# Interface mutations in a minibinder against a Neisseria histone deacetylase family protein

The target is a histone deacetylase family protein from Neisseria.

Target sequence: MVMKRKAWHAFCAARPPEHHAKSGKAGGFCLLNNVAAGVMHAIAEYRLKRIAVIDFDVHYGDGTAEIFKDDPRILFFNLFETDLFPFPENNSMPDGGNMVHLPLPSGTGNRTFREAVRRQWLPRLAAFKPELVLLSAGFDAHRLDESGRLNLHEADFAWLTHKIIQTASSCPGKIVSVLEGGYTLEPLAQSAAEHIRVLAGLGKSDAATAYQKTLNPTKNGLPNRKPDRCANLPNPTVTI

Starting binder sequence: MLSYEERKQIAIELMEELAEKYGDERLFELAEAVRNSDDSDEAFDLIDASDEHVSKYITDEEYEELMIAESRFY

In silico complex, binder last:
Amino acid sequence: MVMKRKAWHAFCAARPPEHHAKSGKAGGFCLLNNVAAGVMHAIAEYRLKRIAVIDFDVHYGDGTAEIFKDDPRILFFNLFETDLFPFPENNSMPDGGNMVHLPLPSGTGNRTFREAVRRQWLPRLAAFKPELVLLSAGFDAHRLDESGRLNLHEADFAWLTHKIIQTASSCPGKIVSVLEGGYTLEPLAQSAAEHIRVLAGLGKSDAATAYQKTLNPTKNGLPNRKPDRCANLPNPTVTI
Amino acid sequence: MLSYEERKQIAIELMEELAEKYGDERLFELAEAVRNSDDSDEAFDLIDASDEHVSKYITDEEYEELMIAESRFY
Repeated sequence: MVMKRKAWHAFCAARPPEHHAKSGKAGGFCLLNNVAAGVMHAIAEYRLKRIAVIDFDVHYGDGTAEIFKDDPRILFFNLFETDLFPFPENNSMPDGGNMVHLPLPSGTGNRTFREAVRRQWLPRLAAFKPELVLLSAGFDAHRLDESGRLNLHEADFAWLTHKIIQTASSCPGKIVSVLEGGYTLEPLAQSAAEHIRVLAGLGKSDAATAYQKTLNPTKNGLPNRKPDRCANLPNPTVTI
Repeated sequence: MLSYEERKQIAIELMEELAEKYGDERLFELAEAVRNSDDSDEAFDLIDASDEHVSKYITDEEYEELMIAESRFY
């Protein structure tokens, strides 16, 4: 849909395998890896040569990394908390030129997170000039999510989403986001809402301003703009 | 939801408050550049530059307040 210009961006609320944390090791995760399937489809259908895959789930994306190791068409960006399941430090991690690992210690907060992204991710993403961006969108790095010990806020996910969109200027409107982890429902909902809001451009939308003007036309002698239902414009829906 | 201009003004005011508190001339210049910006992408770049700049010295509480105010602009 995104590649056919039928949507600007997309968000998919598919059930991530991380909800099965007790067994977390089945080869079935490769069969359930929606991001990898989406990448494979995009390559087969559109013959793409440069796809960025960005995984900001708090857990290392070991399935995705293994699938795409040594593939020159894929640049894989992976944020993860150190000393957390699946414990990649205790195992061989792919370290080829297409892997951009961002290990963050427990307790990492907003400043350190944003500095690491600015310094280590954004230059690589810009230079790569992707034709499509796939997001493994985990929100379990949120400070209230009990599955990890990073200290992010939903504002950090808004910031990250915006920086990705801005930096991927080679493929405007070609970002597909797929839900990964998040086990605490309130911070998950807040973080996903911020992520989707930024993907839709609602924070910068001249459409929201124009919509308010149609409801409260100042040129007909009505008062200047007042707070109203323009803040309640429908969120964009995720489509695949 | 606040208008684009209202969100922009909230960010500017917080930047100016921090600039006054810490005597930060550069942050005042960034806040003024945001005020004079006609382009939302330019204004965002200036706001993100201010975030990076002040992160070196403000308190964690101040940083979170600034970060939240700025996110409303996105």

All structures and binding outcomes described here are computed, and none has been measured.

## Design 1: Glu64→Leu

Binder Glu64, in helix 4, forms a salt bridge with target Arg143. Under Glu64→Leu, the interface is predicted to become stronger, and this design becomes the incumbent, the best so far and the basis for further mutations.

Leu64 makes no steady target contact, so its own interactions do not explain the gain. The binder shifts, and its Phe44, Glu70 and Tyr74 newly engage target Trp159, Arg114 and Val198, respectively, while its Arg7, Met67 and Ile68 give up contacts. The benefit may come from this repositioning.

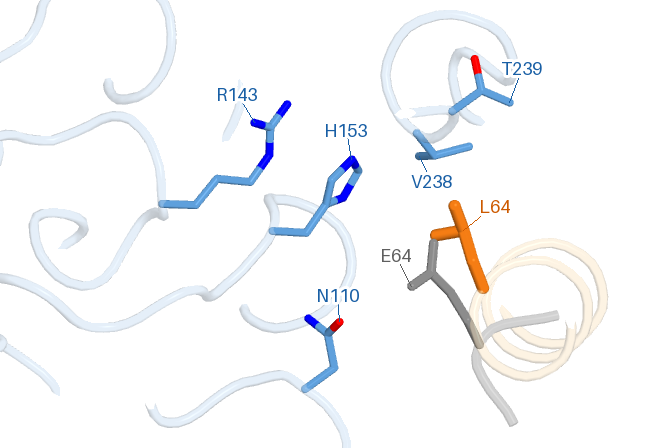
Glu64→Leu near target Asn110, Arg143 and His153, with the old side chain in gray, the new one in orange and target residues in blue. Throughout, dashed lines are the polar contacts of just the one model drawn; a bond that most other predictions lack is treated as absent in the text.

## Design 2: Ser55→Gln

Binder Ser55, in helix 3, lies against target Arg111 and shares a backbone hydrogen bond with it. The Ser55→Gln variant is expected to show much weaker binding than the incumbent.

The binder adopts a different pose, in which Gln55 only grazes Arg111. A small side chain probably lets the backbone approach the arginine more closely.

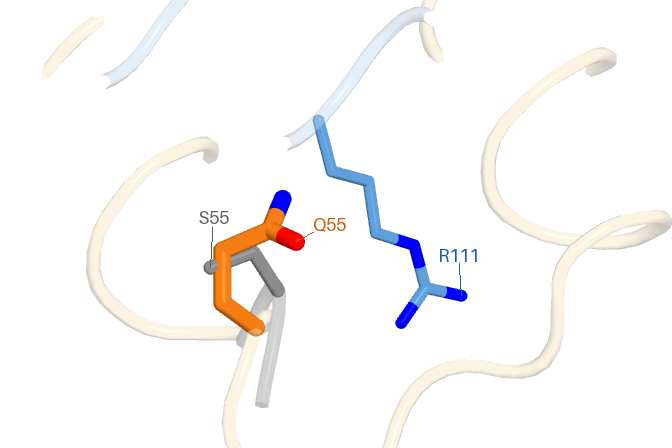
Ser55→Gln beside target Arg111, with the old binder laid onto the new pose.

## Design 3: Asp48→Met

Binder Asp48, in helix 3, forms salt bridges with target Arg118 and Lys163 and a hydrogen bond with target Trp159. With Asp48→Met, the binder is predicted to hold the target far less tightly than the incumbent does.

Met48 merely brushes Trp159 and Lys163. The pose shifts, loosening the contacts of binder Phe44 and Asp45, although binder Arg7 and Ile68 recover theirs. An uncharged, nonpolar side chain is likely a poor substitute for a carboxylate between basic residues.

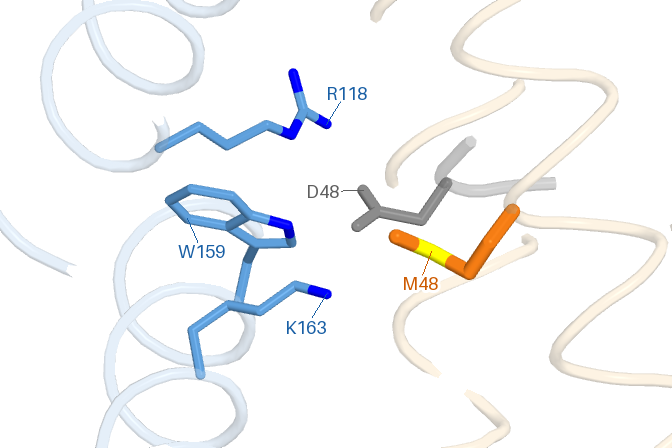
Asp48→Met with target Arg118, Trp159 and Lys163.

## Design 4: Asp41→Phe, Ile68→His and Tyr74→Lys

Binder Asp41, in helix 3, lightly touches target His162, and binder Ile68, in helix 4, has no steady partner. The binder's terminal Tyr74 hydrogen-bonds to the backbone of target Ala155 and rests against target Ala158, Trp159, His162 and Val198. Together, the mutations are predicted to reduce affinity sharply.

In a shifted pose, Phe41 meets target Ile165 and Leu202, His68 skims Ala155, and Lys74 lies against target Gly201. Removing the tyrosine ring from its largely nonpolar site is a plausible cause, but the three effects cannot be separated.

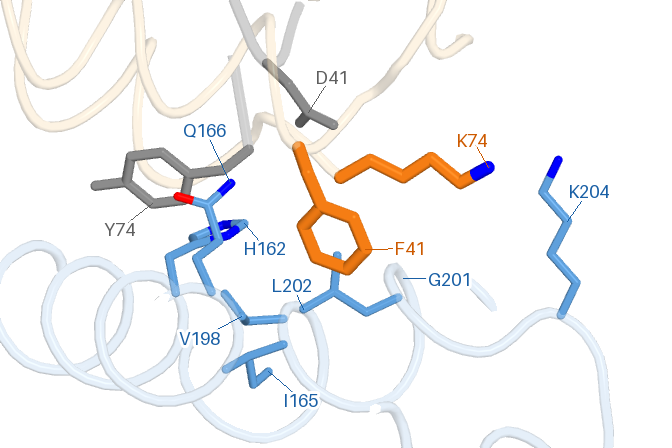
Tyr74→Lys and Asp41→Phe with target His162, Ile165, Val198, Gly201 and Leu202.

## Design 5: Asp45→Trp, Ser55→Lys and Ser71→Tyr

Binder Asp45, in helix 3, hydrogen-bonds to target Gln166, binder Ser55 adjoins target Arg111, and binder Ser71, in helix 4, has no lasting contact. The prediction flags this combination as probably far looser than the incumbent.

No reliable binding pose emerges. Every mutation adds bulk, and Lys55 would bring a positive charge near Arg111, but none can be singled out.

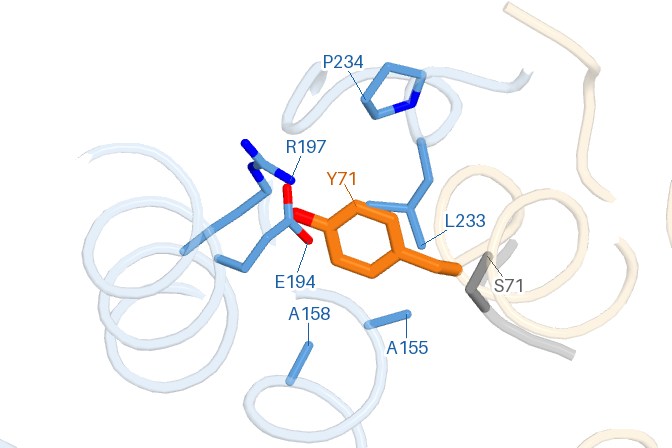
Ser71→Tyr near target Ala155, Ala158 and Arg197, with the variant laid onto the earlier design's pose.

## Design 6: Thr59→Tyr

Binder Thr59, in the loop between helices 3 and 4, makes a backbone hydrogen bond with target Arg111. Under Thr59→Tyr, the modelled interface becomes much weaker.

The binder can no longer be placed with confidence. Because the original bond involves the backbone, the large ring may act by disturbing the loop's shape or its approach to Arg111.

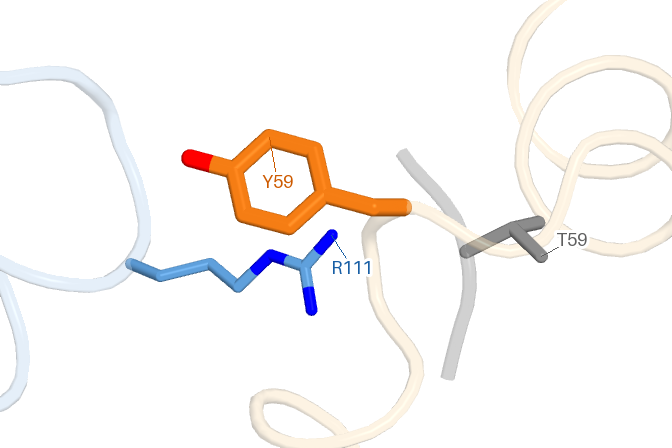
Thr59→Tyr beside target Arg111, with the variant laid onto the earlier design's pose.

## Design 7: Ser71→Pro

Binder Ser71 lies late in helix 4, without a stable target contact. The Ser71→Pro variant is predicted to bind much more weakly than the incumbent.

Pro71 also finds no partner. As the pose shifts, binder Tyr74 loses its packing against target Ala158, Trp159 and His162, and binder Phe73 meets His162 instead. Proline lacks the amide hydrogen used in helical hydrogen bonding, so it probably distorts the helix end that positions Tyr74.

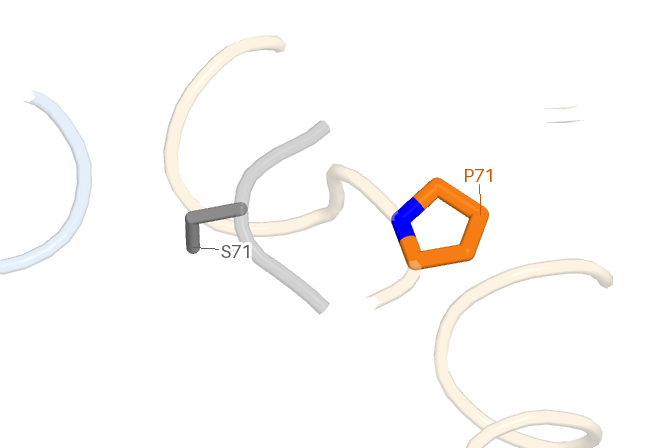
Ser71→Pro, with the old binder laid onto the new pose and no target residue close enough to be drawn.

## Design 8: Met1→Tyr, Ser55→Gln and Thr59→Glu

The binder's N-terminal Met1 grazes target Arg229 and Asn232, while its Ser55 and Thr59 form backbone hydrogen bonds with target Arg111. With these mutations, the binder should, by prediction, bind far less avidly than the incumbent.

The complex has no dependable pose. Gln55 is already unfavorable alone and may account for much of the loss, leaving the effects of Tyr1 and Glu59 unresolved.

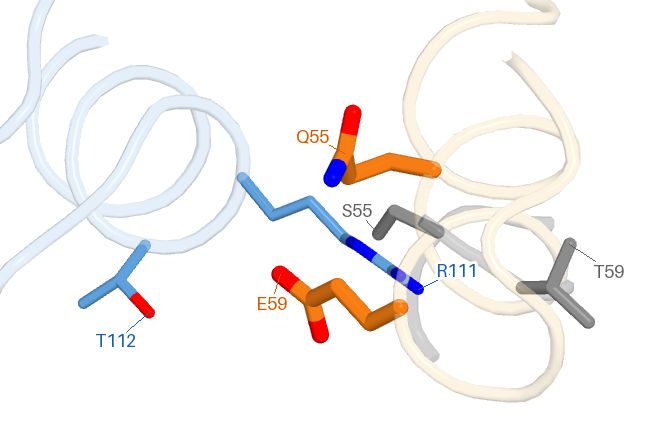
Ser55→Gln and Thr59→Glu near target Arg111 and Thr112, with the variant laid onto the earlier design's pose.

## Design 9: Ile68→Tyr

Binder Ile68, in helix 4, makes no persistent contact with the target in the incumbent. Ile68→Tyr is computed to enhance affinity, and the design becomes the new incumbent, retaining Leu64.

Tyr68 hydrogen-bonds to target Glu154 and packs against target Ala155, Ala208 and Tyr211. The accompanying shift costs binder Thr59 its bond to target Arg111. Tyrosine's reach, ring surface and hydroxyl appear to suit a patch that isoleucine does not engage and that histidine, in design 4, only skims.

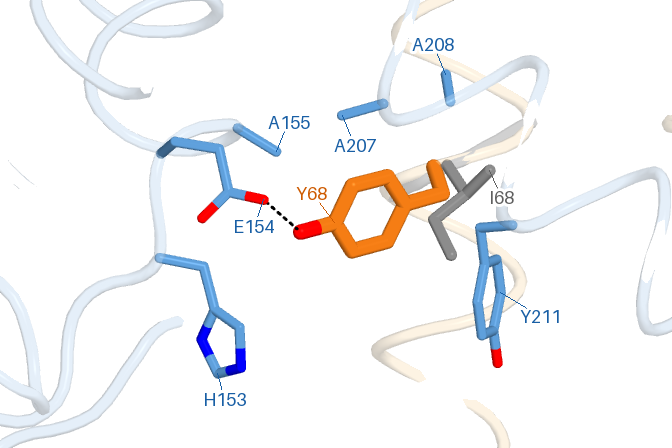
Ile68→Tyr with target Glu154, Ala155, Ala208 and Tyr211, with the old binder laid onto the new pose.

## Design 10: Met1→Gln, Asp41→Glu and Asp51→Glu

In the incumbent, binder Met1 brushes target Lys204, and binder Asp41 has no steady partner. Binder Asp51, in helix 3, forms salt bridges with target Arg114 and Arg118. The prediction marks this combination as probably tighter than the incumbent, and all three mutations are carried forward.

Gln1 makes no lasting contact, but Glu41 hydrogen-bonds to target His162 and Gln166. Glu51 preserves the salt bridges and adds packing against Arg114. In the adjusted pose, binder Thr59 regains its bond to target Arg111, while binder Ser55 stops packing against that residue. Glutamate's extra methylene may help by extending reach without changing charge, although this design cannot apportion the gain.

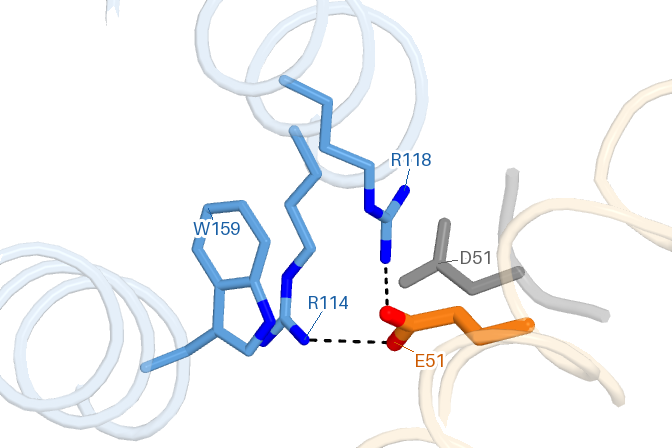
Asp51→Glu with target Arg114, Arg118 and Trp159.

## Design 11: Glu41→Ala

Binder Glu41 now hydrogen-bonds to target His162 and Gln166. Under Glu41→Ala, the interface is expected to become weaker, so the incumbent stays.

Ala41 has no steady contact, and binder Phe44 parts from Gln166 as the pose shifts. This single mutation supports a contribution from Glu41, probably through a polar group that reaches farther than aspartate's and that alanine lacks altogether.

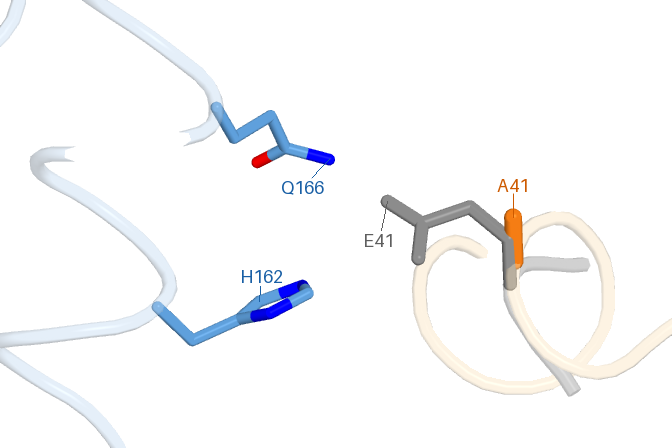
Glu41→Ala with target His162 and Gln166.

## Design 12: Leu64→Ala

In the current incumbent, binder Leu64 rests against target His153. The Leu64→Ala variant is expected to show much weaker binding than the incumbent.

Ala64 loses that contact and the binder shifts, breaking the hydrogen bonds from its Tyr68 to target Glu154 and from its Tyr74 to the backbone of target Ala155. Since leucine fares better than both glutamate and alanine, nonpolar bulk here likely helps seat helix 4.

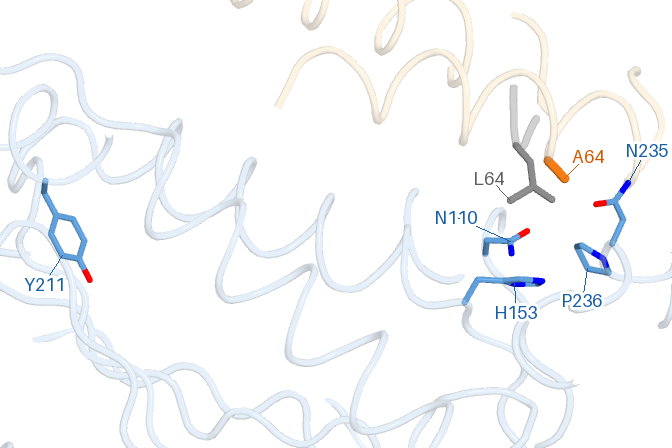
Leu64→Ala near target Asn110, His153 and Tyr211.

## Design 13: Phe73→Asp

Binder Phe73, at the end of helix 4, has no stable target partner. With Phe73→Asp, the binder is predicted to bind far less avidly than the incumbent.

No trustworthy pose is found, and the contacts do not explain why. Phenylalanine may support the binder's own structure next to Tyr74, and aspartate is generally unfavorable at the C-terminal end of a helix.

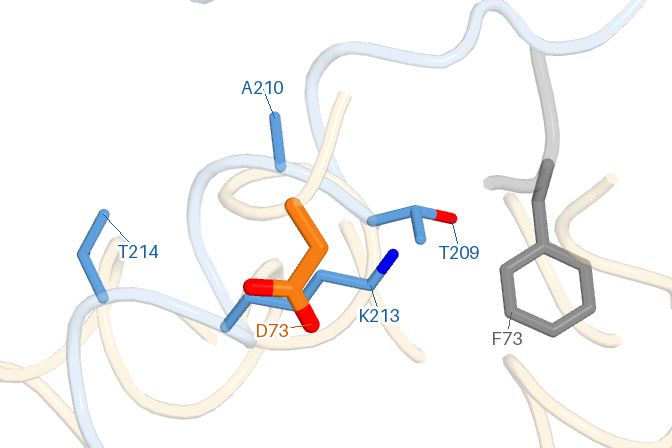
Phe73→Asp near target Thr209, Ala210, Lys213 and Thr214, with the variant laid onto the earlier design's pose.

## Design 14: Phe44→His, Asp48→Asn and Phe73→Met

Binder Phe44, in helix 3, lies against target Trp159, His162, Lys163 and Gln166. Binder Asp48 pairs with target Arg118 and Lys163 and hydrogen-bonds to Trp159, while binder Phe73 has no steady contact. The combination is computed to reduce affinity greatly.

His44 keeps only His162, Asn48 merely rests against Lys163, and Met73 finds no partner. The shifted pose gives binder Glu52 a salt bridge to Arg118 and adds contacts for binder Ser71 and Tyr74, but breaks the bridges from binder Glu51 to Arg118 and from binder Glu70 to target Arg114. Losing the charge at position 48 is a plausible contributor, as with Met48, though either other mutation could share the responsibility.

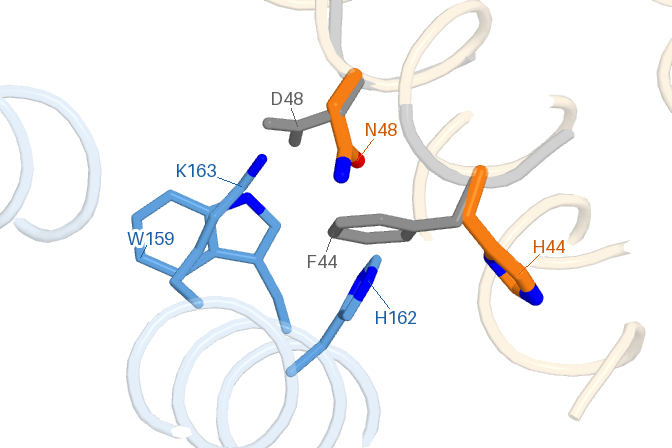
Phe44→His and Asp48→Asn with target Trp159, His162 and Lys163, with the old binder laid onto the new pose.

## Design 15: Tyr63→Leu

Binder Tyr63, in helix 4, packs against target Asn110 and Arg111. The prediction flags Tyr63→Leu as probably much looser than the incumbent.

Leu63 retains only Arg111. The pose shifts, giving binder Met67 and Ser71 new contacts but separating binder Phe44 from target Gln166 and breaking the bond from binder Tyr74 to the backbone of target Ala155. A flat aromatic ring probably spans the asparagine and arginine better than a shorter, branched side chain.

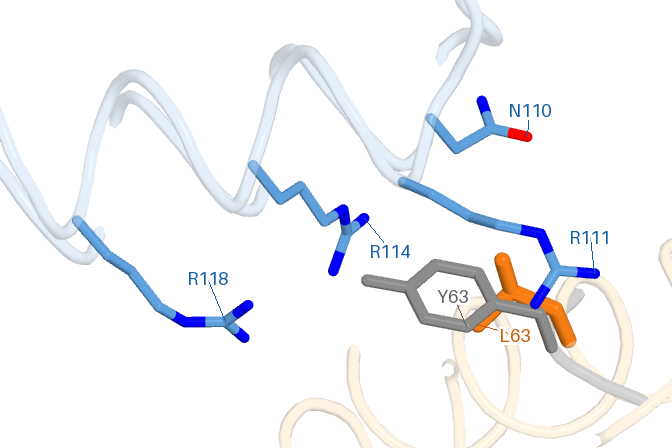
Tyr63→Leu with target Asn110, Arg111, Arg114 and Arg118.

## The resulting binder

Design 10 is the best overall, carrying Met1→Gln, Asp41→Glu, Asp51→Glu, Glu64→Leu and Ile68→Tyr. It is predicted to bind far better than the starting design, with a confidently modelled interface.

Final binder sequence: QLSYEERKQIAIELMEELAEKYGDERLFELAEAVRNSDDSEEAFDLIDASEEHVSKYITDEEYLELMYAESRFY

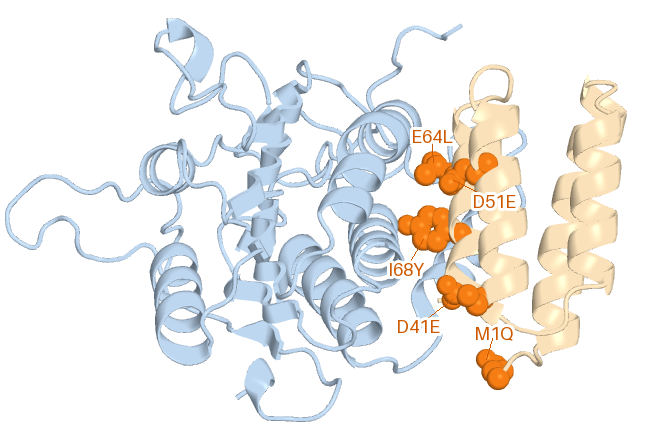
The whole final complex, with the target in pale blue, the binder in pale orange and side chains that differ from the start as orange spheres.

## What the target wants from a binder

The predictions favor acidic side chains along binder helix 3. Asp48 pairs with target Arg118 and Lys163, Glu51 pairs with target Arg114 and Arg118, and Glu41 reaches target His162 and Gln166. Among them, binder Phe44 supplies a nonpolar ring against target Trp159, His162 and Lys163.

Around target Arg111, the models favor keeping the small binder residues Ser55 and Thr59, in a stretch that binds through backbone hydrogen bonds. Binder Asp60 and Glu70 add salt bridges to target Arg111 and Arg114, respectively, though neither is tested by mutation.

Along binder helix 4 and its tail, the predicted preference is for large aromatic or nonpolar side chains: Tyr63 against target Asn110 and Arg111, Leu64 against target His153, and Tyr68 across target Glu154, Ala155, Ala208 and Tyr211. Binder Tyr74 occupies the site formed by target Ala158, Trp159, His162 and Val198, although it is replaced only in combination.

The predictions argue against removing the charge at binder position 48, enlarging positions 55 or 59, shortening positions 41, 63 or 64, and placing proline at 71 or aspartate at 73. The last two show that a residue with no steady target contact can still matter greatly to the modelled complex.